Editing a minibinder against the regulatory protein RecX

The target is RecX from Chromatiales, or possibly one domain of it: MRAKRSGDGKADDWTAASVEAAAVGLLARREHSRAELSRKLGDRGVPAELMETVLDALAERGLQSDARYAEALFTSRIGRRHGPARIRRELQERGVSATIVEAALEAAEVDWFELAREARRRRFGDTPPAEWNERVRQSRFLEYRGFTSDQVRFALAREHD

The starting design is a 63-residue minibinder: SDAEVIEEAEEILRGAMSGEDPPGETPDTPRAAEERMERLERIAELIEELRREDEEEEEDEDR

Here is the predicted structure of the unmutated complex.
């Protein structure tokens, strides 16, 4: 009687080696947060204890890093002039801890007030809105981009000189 | 089997290293592309280690 060796996706067939191989296959396609990897491997029937052991090892080797994931996301979204509230929400949805999110926010060293102003200028032009209806319209755009109320007010304010 | 999952990972890695950008994480700068390739090279090293260990286990069973 021989035991089946299988990539058929049954829970009883997973080993540390095959879990690690499946995880790095996912990581080869793109970076993942730990929570994303856990969900995908769990959907394939990987037992939780084995999964945790493998993911710990991958994190130790630097092949998976929630901190690197968060920093890369901040960089990408700042380049699209997204505000901090939206970026936090995206990272939280992907299971990145608040501690890591706040560290990445701090490390980005971004003037969010000026970024909000740049977002306004790029979308609506250099001249701040003079009429109330236009201010409301531009505020809603900046709020959707994830800027805070103070950042929105700064972005819409008339510049001195 | 372990061998089949390892082969699957190797195939995915080969596609990623062929120069086509994966969906959802297109590098925005030359530095980001460089960091991606460094990561892929480390993944390749791990896959090779897994393959070697799998081959050693097969040799032990043949004895």
């Amino acid at each position: 009687m021989r035991a089946k060796r299988s990539g058929d996706g049954k829970a009883d067939d997973w080993t540390a080696a095959s879990v690690e191989a499946a995880a790095v296959g996912l990581l080869a396609r793109r970076e993942h947060s730990r929570a994303e990897l856990s969900r995908k491997l769990g959907d394939r029937g990987v037992p939780a204890e084995l999964m945790e052991t493998v993911l710990d090892a991958l994190a130790e080797r630097g092949l998976q890093s929630d901190a690197r994931y968060a920093e890369a996301l901040f960089t990408s979204r700042i380049g699209r002039r997204h505000g901090p509230a939206r970026i936090r929400r995206e990272l939280q949805e992907r299971g990145v801890s608040a501690t890591i999110v706040e560290a990445a926010l701090e490390a980005a060293e971004v003037d969010w007030f000026e970024l909000a102003r740049e977002a306004r200028r790029r979308r609506f032009g250099d001249t701040p809105p003079a009429e109330w209806n236009e201010r409301v319209r531009q505020s809603r755009f900046l709020e959707y981009r994830g800027f805070t109320s103070d950042q929105v007010r700064f972005a819409l304010a008339r510049e001195h000189d | 089997s372990d061998a089949e999952v390892i082969e699957e990972a190797e195939e995915i890695l080969r596609g990623a290293m062929s120069g086509e950008d994966p969906p959802g994480e297109t590098p925005d700068t030359p530095r980001a592309a460089e960091e991606r390739m460094e990561r892929l090279e480390r993944i390749a090293e791990l896959i090779e280690e897994l393959r070697r260990e799998d081959e050693e286990e097969e040799e032990d069973e043949d004895r």

The binder lays two helices, joined by a loop, across a mostly helical site. Its first helix runs past target T15, S18, A21, A22, G25 and R29, and forms a salt bridge with R44. Its second covers target A17, E20, A21, V24, L27, A28 and L63, with salt bridges to E31 and R61. All structures and binding effects described here are computed, not measured.

Round 1 tries E49R, and the predicted affinity about equals that of the starting design. On the second helix, binder E49 pairs with target R61. Arginine pairs with target E20 instead but sits near the like-charged R61, so gain and cost may cancel. The edit is not kept.

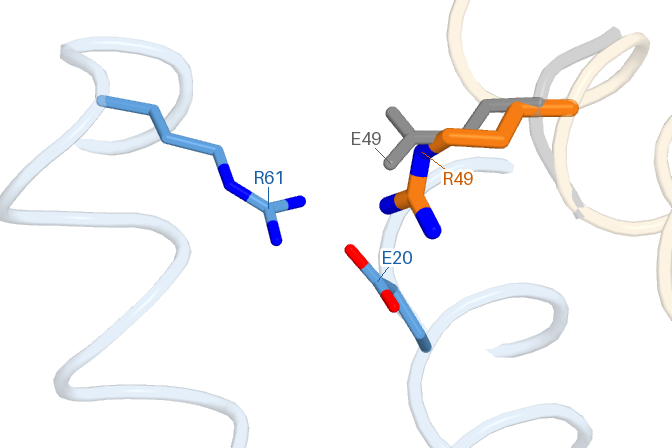
E49R beside target E20 and R61, with the old side chain gray, the new one orange and target residues blue. The close-ups each come from a single predicted structure, whose polar contacts are dashed; some don't hold up in repeat predictions, and the text doesn't count them.

Round 2 tries E61W, and the modelled complex is about as stable as before. Binder E61, at the end of the second helix, has no steady contact. The tryptophan lies against target R30, Y69, A72, L73 and S76, with a backbone hydrogen bond to R30. These contacts belong to a different pose, so they do not simply add to the old ones. The edit is dropped.

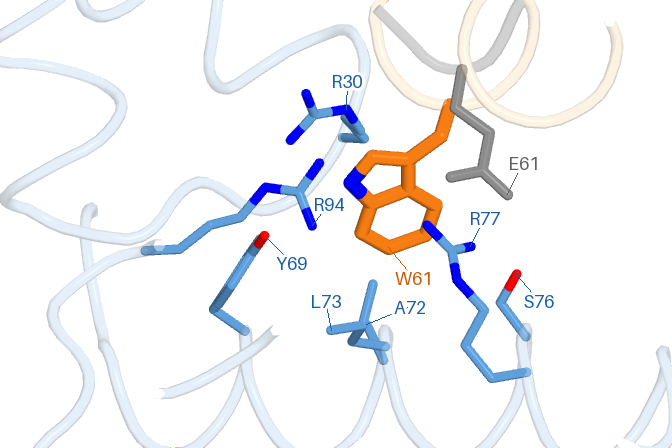
E61W near target R30, Y69, A72, L73 and S76, with the old binder laid onto the new pose.

In round 3, V5N, R39W and L50D together sharply decrease predicted affinity. The model cannot place the variant reliably. Binder V5 and L50 had covered small target residues, including A21, which probably suit polar replacements poorly, and tryptophan cannot reproduce binder R39's salt bridge to target E31. Any of these could be responsible, and all are discarded.

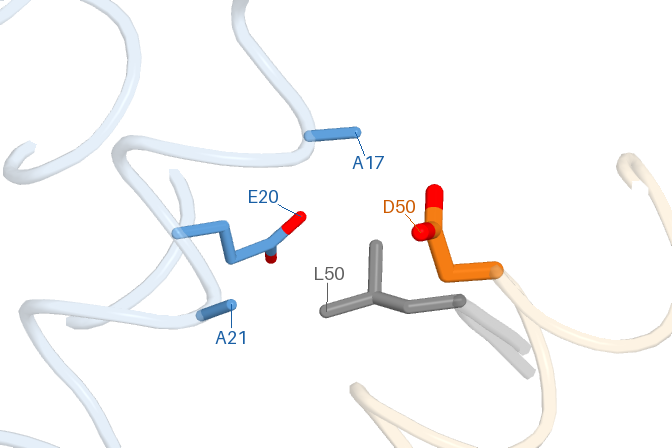
L50D near target A17, E20 and A21, with the variant laid onto the earlier pose.

In round 4, with E4Q, A9R and I43V, the complex is predicted to hold about as well as before. The pose changes, however. Binder position 4 still has no steady contact, position 9 leaves target A21, and position 43 trades target V24, L27 and A28 for R137 and R140. This says little about what the original site prefers, and the starting design stays.

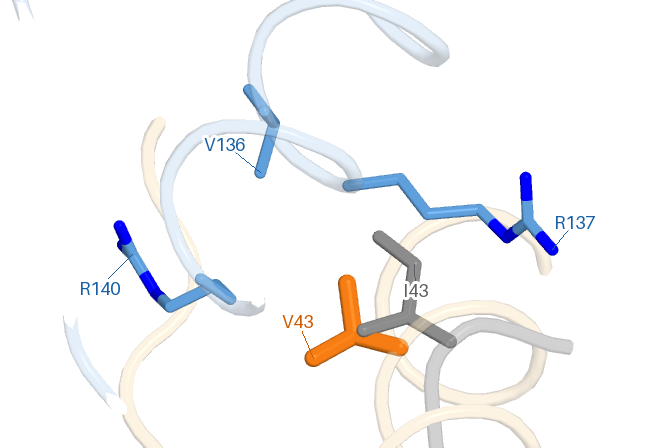
I43V near target V136, R137 and R140, with the old binder laid onto the new pose.

Round 5 combines V5L, L40T and R42L, and predicted affinity comes out about even. Again the binder sits differently. Its positions 5 and 40 lose their steady contacts, while position 42 gives up target L63 and the R61 backbone and only grazes R137. The contacts do not explain the tie, and nothing is carried forward.

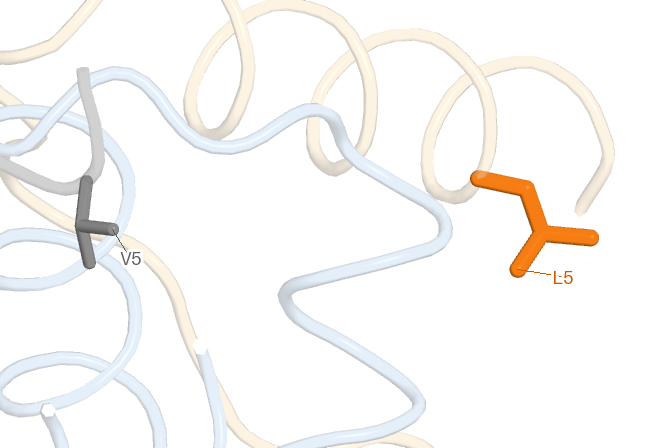
V5L, with the old binder laid onto the new pose and no target residue close enough to draw.

Round 6 tries L46F, whose predicted affinity exceeds that of the starting design. In the middle of the second helix, leucine reaches only target E20. Phenylalanine also reaches V24, L58, R61 and L63, so its broad ring probably fills a largely nonpolar patch that leucine leaves open. Although binder E8 loses its salt bridge to target R44, and binder R42 its contact with target L63, this becomes the best design so far.

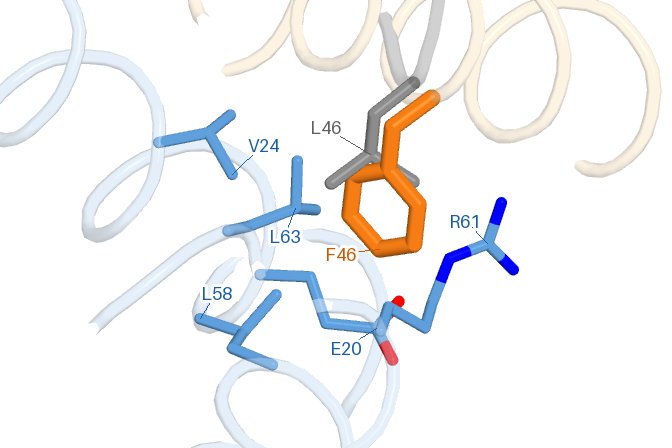
L46F among target E20, V24, L58, R61 and L63.

Round 7 tries R39K, and the complex is expected to be less stable. Lysine keeps the hydrogen bond to the target L27 backbone and the salt bridge to E31, but no longer packs against E31. Binder loop residue E25 also leaves target R30. Arginine's wide, flat tip seems to offer packing that charge alone cannot replace, and it is retained.

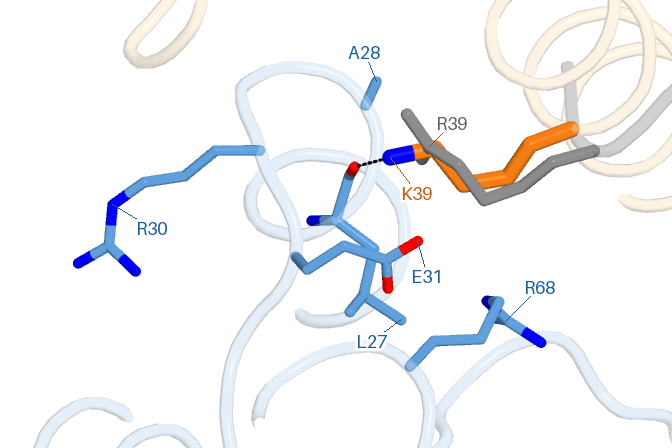
R39K near target L27, A28, R30, E31 and R68.

In round 8, I6V greatly decreases predicted affinity. Binder I6, on the first helix, only brushes target A21, yet shortening it leaves no dependable pose. That faint contact does not explain the loss; isoleucine may help support the binder's own helices. The edit is dropped.

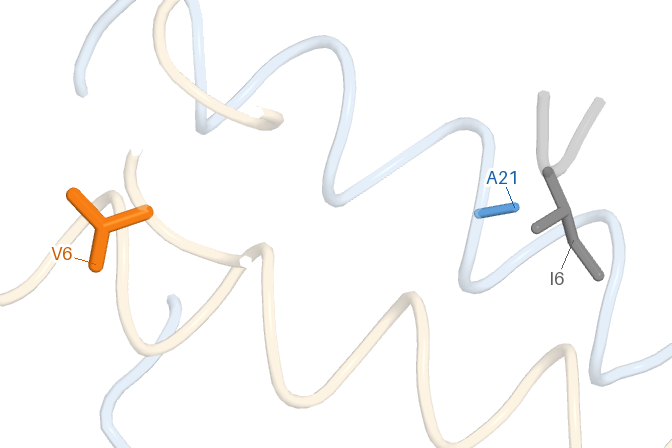
I6V near target A21, with the variant laid onto the earlier pose.

In round 9, owing to A16L, the modelled complex weakens severely. Binder A16, late in the first helix, just reaches target A28, and with leucine there the model finds no convincing placement. The larger side chain may crowd the target or the binder itself. Alanine stays.

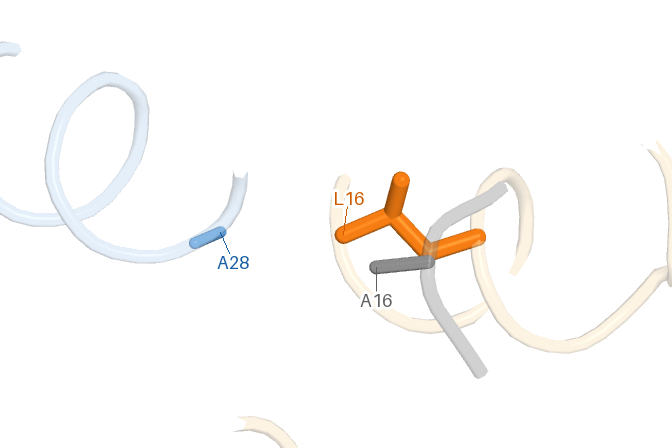
A16L near target A28.

Round 10 combines I12S, D21L and P22E, and predicted affinity comes out ahead of the best design so far. Serine at binder position 12 still lies against target G25 and R29, and loop position 21 still has no steady contact. Where proline only skimmed target R29, binder E22 forms a salt bridge with it and packs against R29 and R30. The bridge from binder E8 to target R44 returns, and binder L13 meets target A28. An acid beside two arginines is a plausible source of the gain, but no edit is tested alone. All three are carried forward.

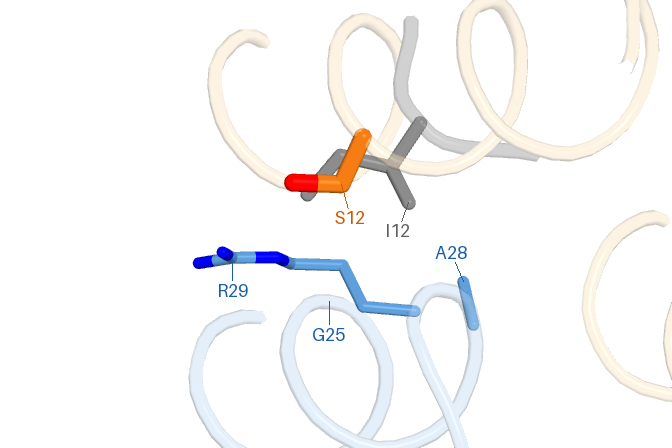
I12S near target G25, A28 and R29.

Round 11 tries the reversal F46L, and its predicted affinity trails that of the best design so far. Leucine again touches only target E20. Elsewhere, binder E22 loses target R29 and R30, and binder R39 comes near the like-charged target R68. As in round 6, the ring appears to matter, perhaps also by steadying distant contacts. F46 stays.

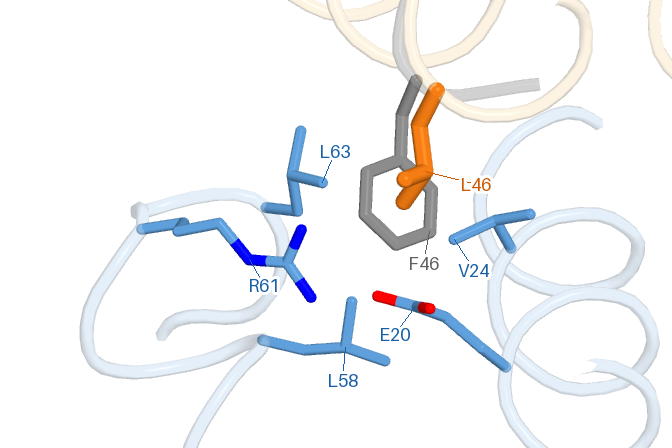
F46L among target E20, V24, L58, R61 and L63.

Round 12 brings V5E, M37R and I43L, and the complex is expected to be less stable. Binder E5 leaves target A21 and A22, lies against W14 and S18, and pairs with R44, which binder E8 releases. Position 37 has no steady contact either way, while position 43 keeps target L27 and trades A28 for V24 and L63. Other binder residues gain packing on target V24 and A21, but S12 loses target G25 and E22 loses target R30. The new salt bridge may merely replace the old one, though no single edit can be blamed. None is kept.

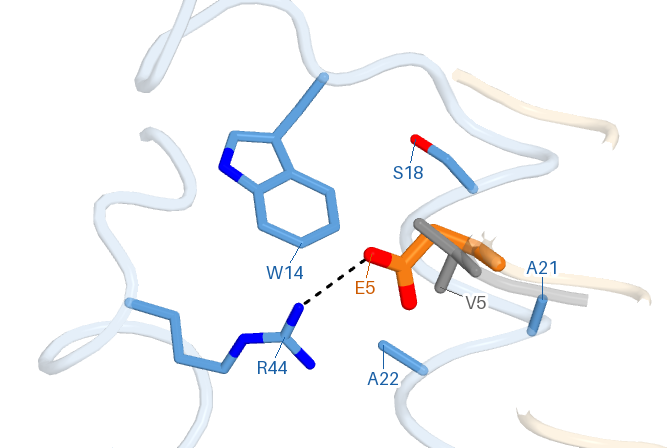
V5E near target W14, S18, A21, A22 and R44.

In round 13, A32E leaves predicted affinity essentially unaltered. Early in the second helix, alanine has no steady contact and glutamate only grazes target T75. Binder S12 gains a hydrogen bond to target R29 as binder E22 loses its hold there, and binder L13 leaves target A28. These shifts may offset one another, and the edit is not adopted.

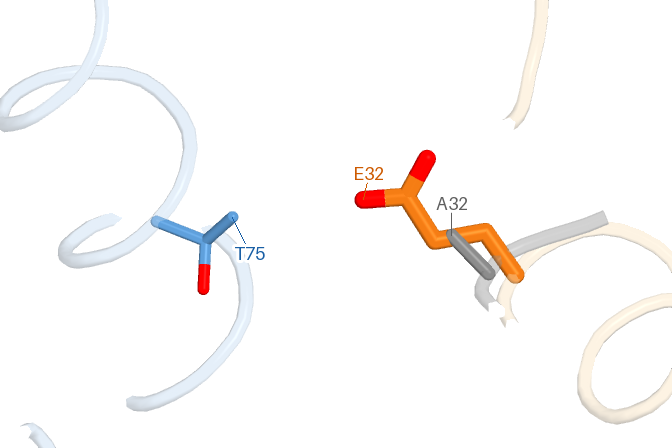
A32E near target T75.

In round 14, L50P weakens the modelled complex drastically. Binder L50 had covered target A17, E20 and A21, and the variant has no reliable pose. Proline both removes leucine's nonpolar reach and tends to break helices, so either effect could matter. Leucine remains.

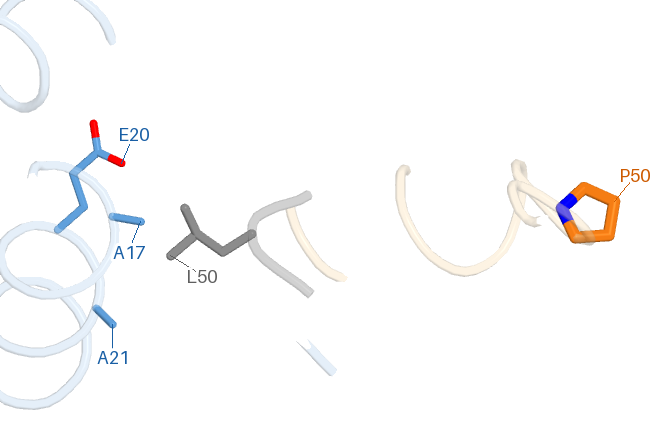
L50P near target A17, E20 and A21, with the variant laid onto the earlier pose.

Round 15 tries F46Y, and predicted affinity comes out behind the best design so far. Tyrosine touches the same target residues as phenylalanine and adds a hydrogen bond to E20, so the contacts alone do not explain the decline. Shielding its hydroxyl from water may cost more than the bond returns. Phenylalanine is kept.

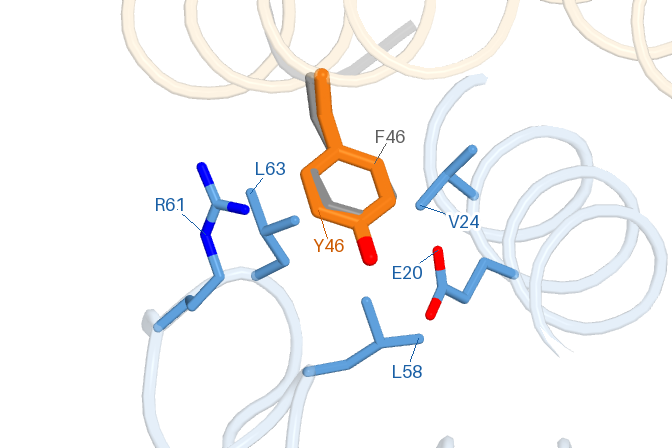
F46Y among target E20, V24, L58, R61 and L63.

Round 16 tries R42W, whose predicted affinity falls far below that of the best design so far. Binder R42, on the second helix, sits near the like-charged target R68, but replacing it with tryptophan leaves no trustworthy pose. The rigid ring may be too bulky beside the target's G62 and L63 loop. The edit is dropped.

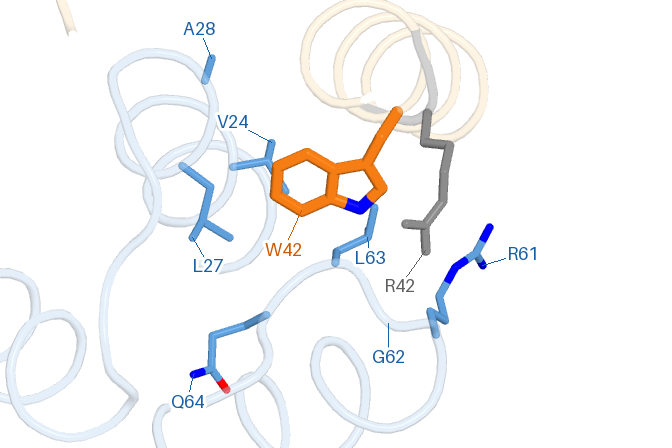
R42W near target L27, R61, G62 and L63, with the variant laid onto the earlier pose.

The best design overall comes from round 10 and carries I12S, D21L, P22E and L46F. It has a confidently modelled interface and is predicted to bind far better than the start. Its sequence is: SDAEVIEEAEESLRGAMSGELEPGETPDTPRAAEERMERLERIAEFIEELRREDEEEEEDEDR

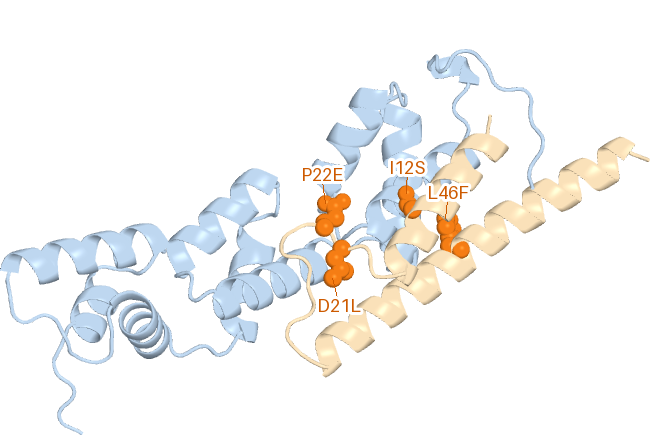
The final complex, with the target pale blue, the binder pale orange and side chains that differ from the start as orange spheres.

For this target, the predictions favor a nonpolar core bordered by matched charges. The clearest preference is phenylalanine, over leucine or tyrosine, at binder position 46, against target E20, V24, L58, R61 and L63. Binder V5, A9, L13, L40, I43, I47 and L50 cover the target helix from A17 to A28, though most are not tested singly. At the border, the favored design uses arginine at position 39 for target E31 and the L27 backbone, and glutamates at 8, 22 and 49 for target R44, R29 and R61. Support for E22 comes only in company with S12 and L21, and arginine does about as well at 49.

The predictions argue against shortening binder I6, swapping R39 for lysine, or placing leucine at 16, tryptophan at 42 or proline at 50. They also favor caution with residues that hardly touch the target, and with extra polar bonds that may only displace existing ones or bury a polar group.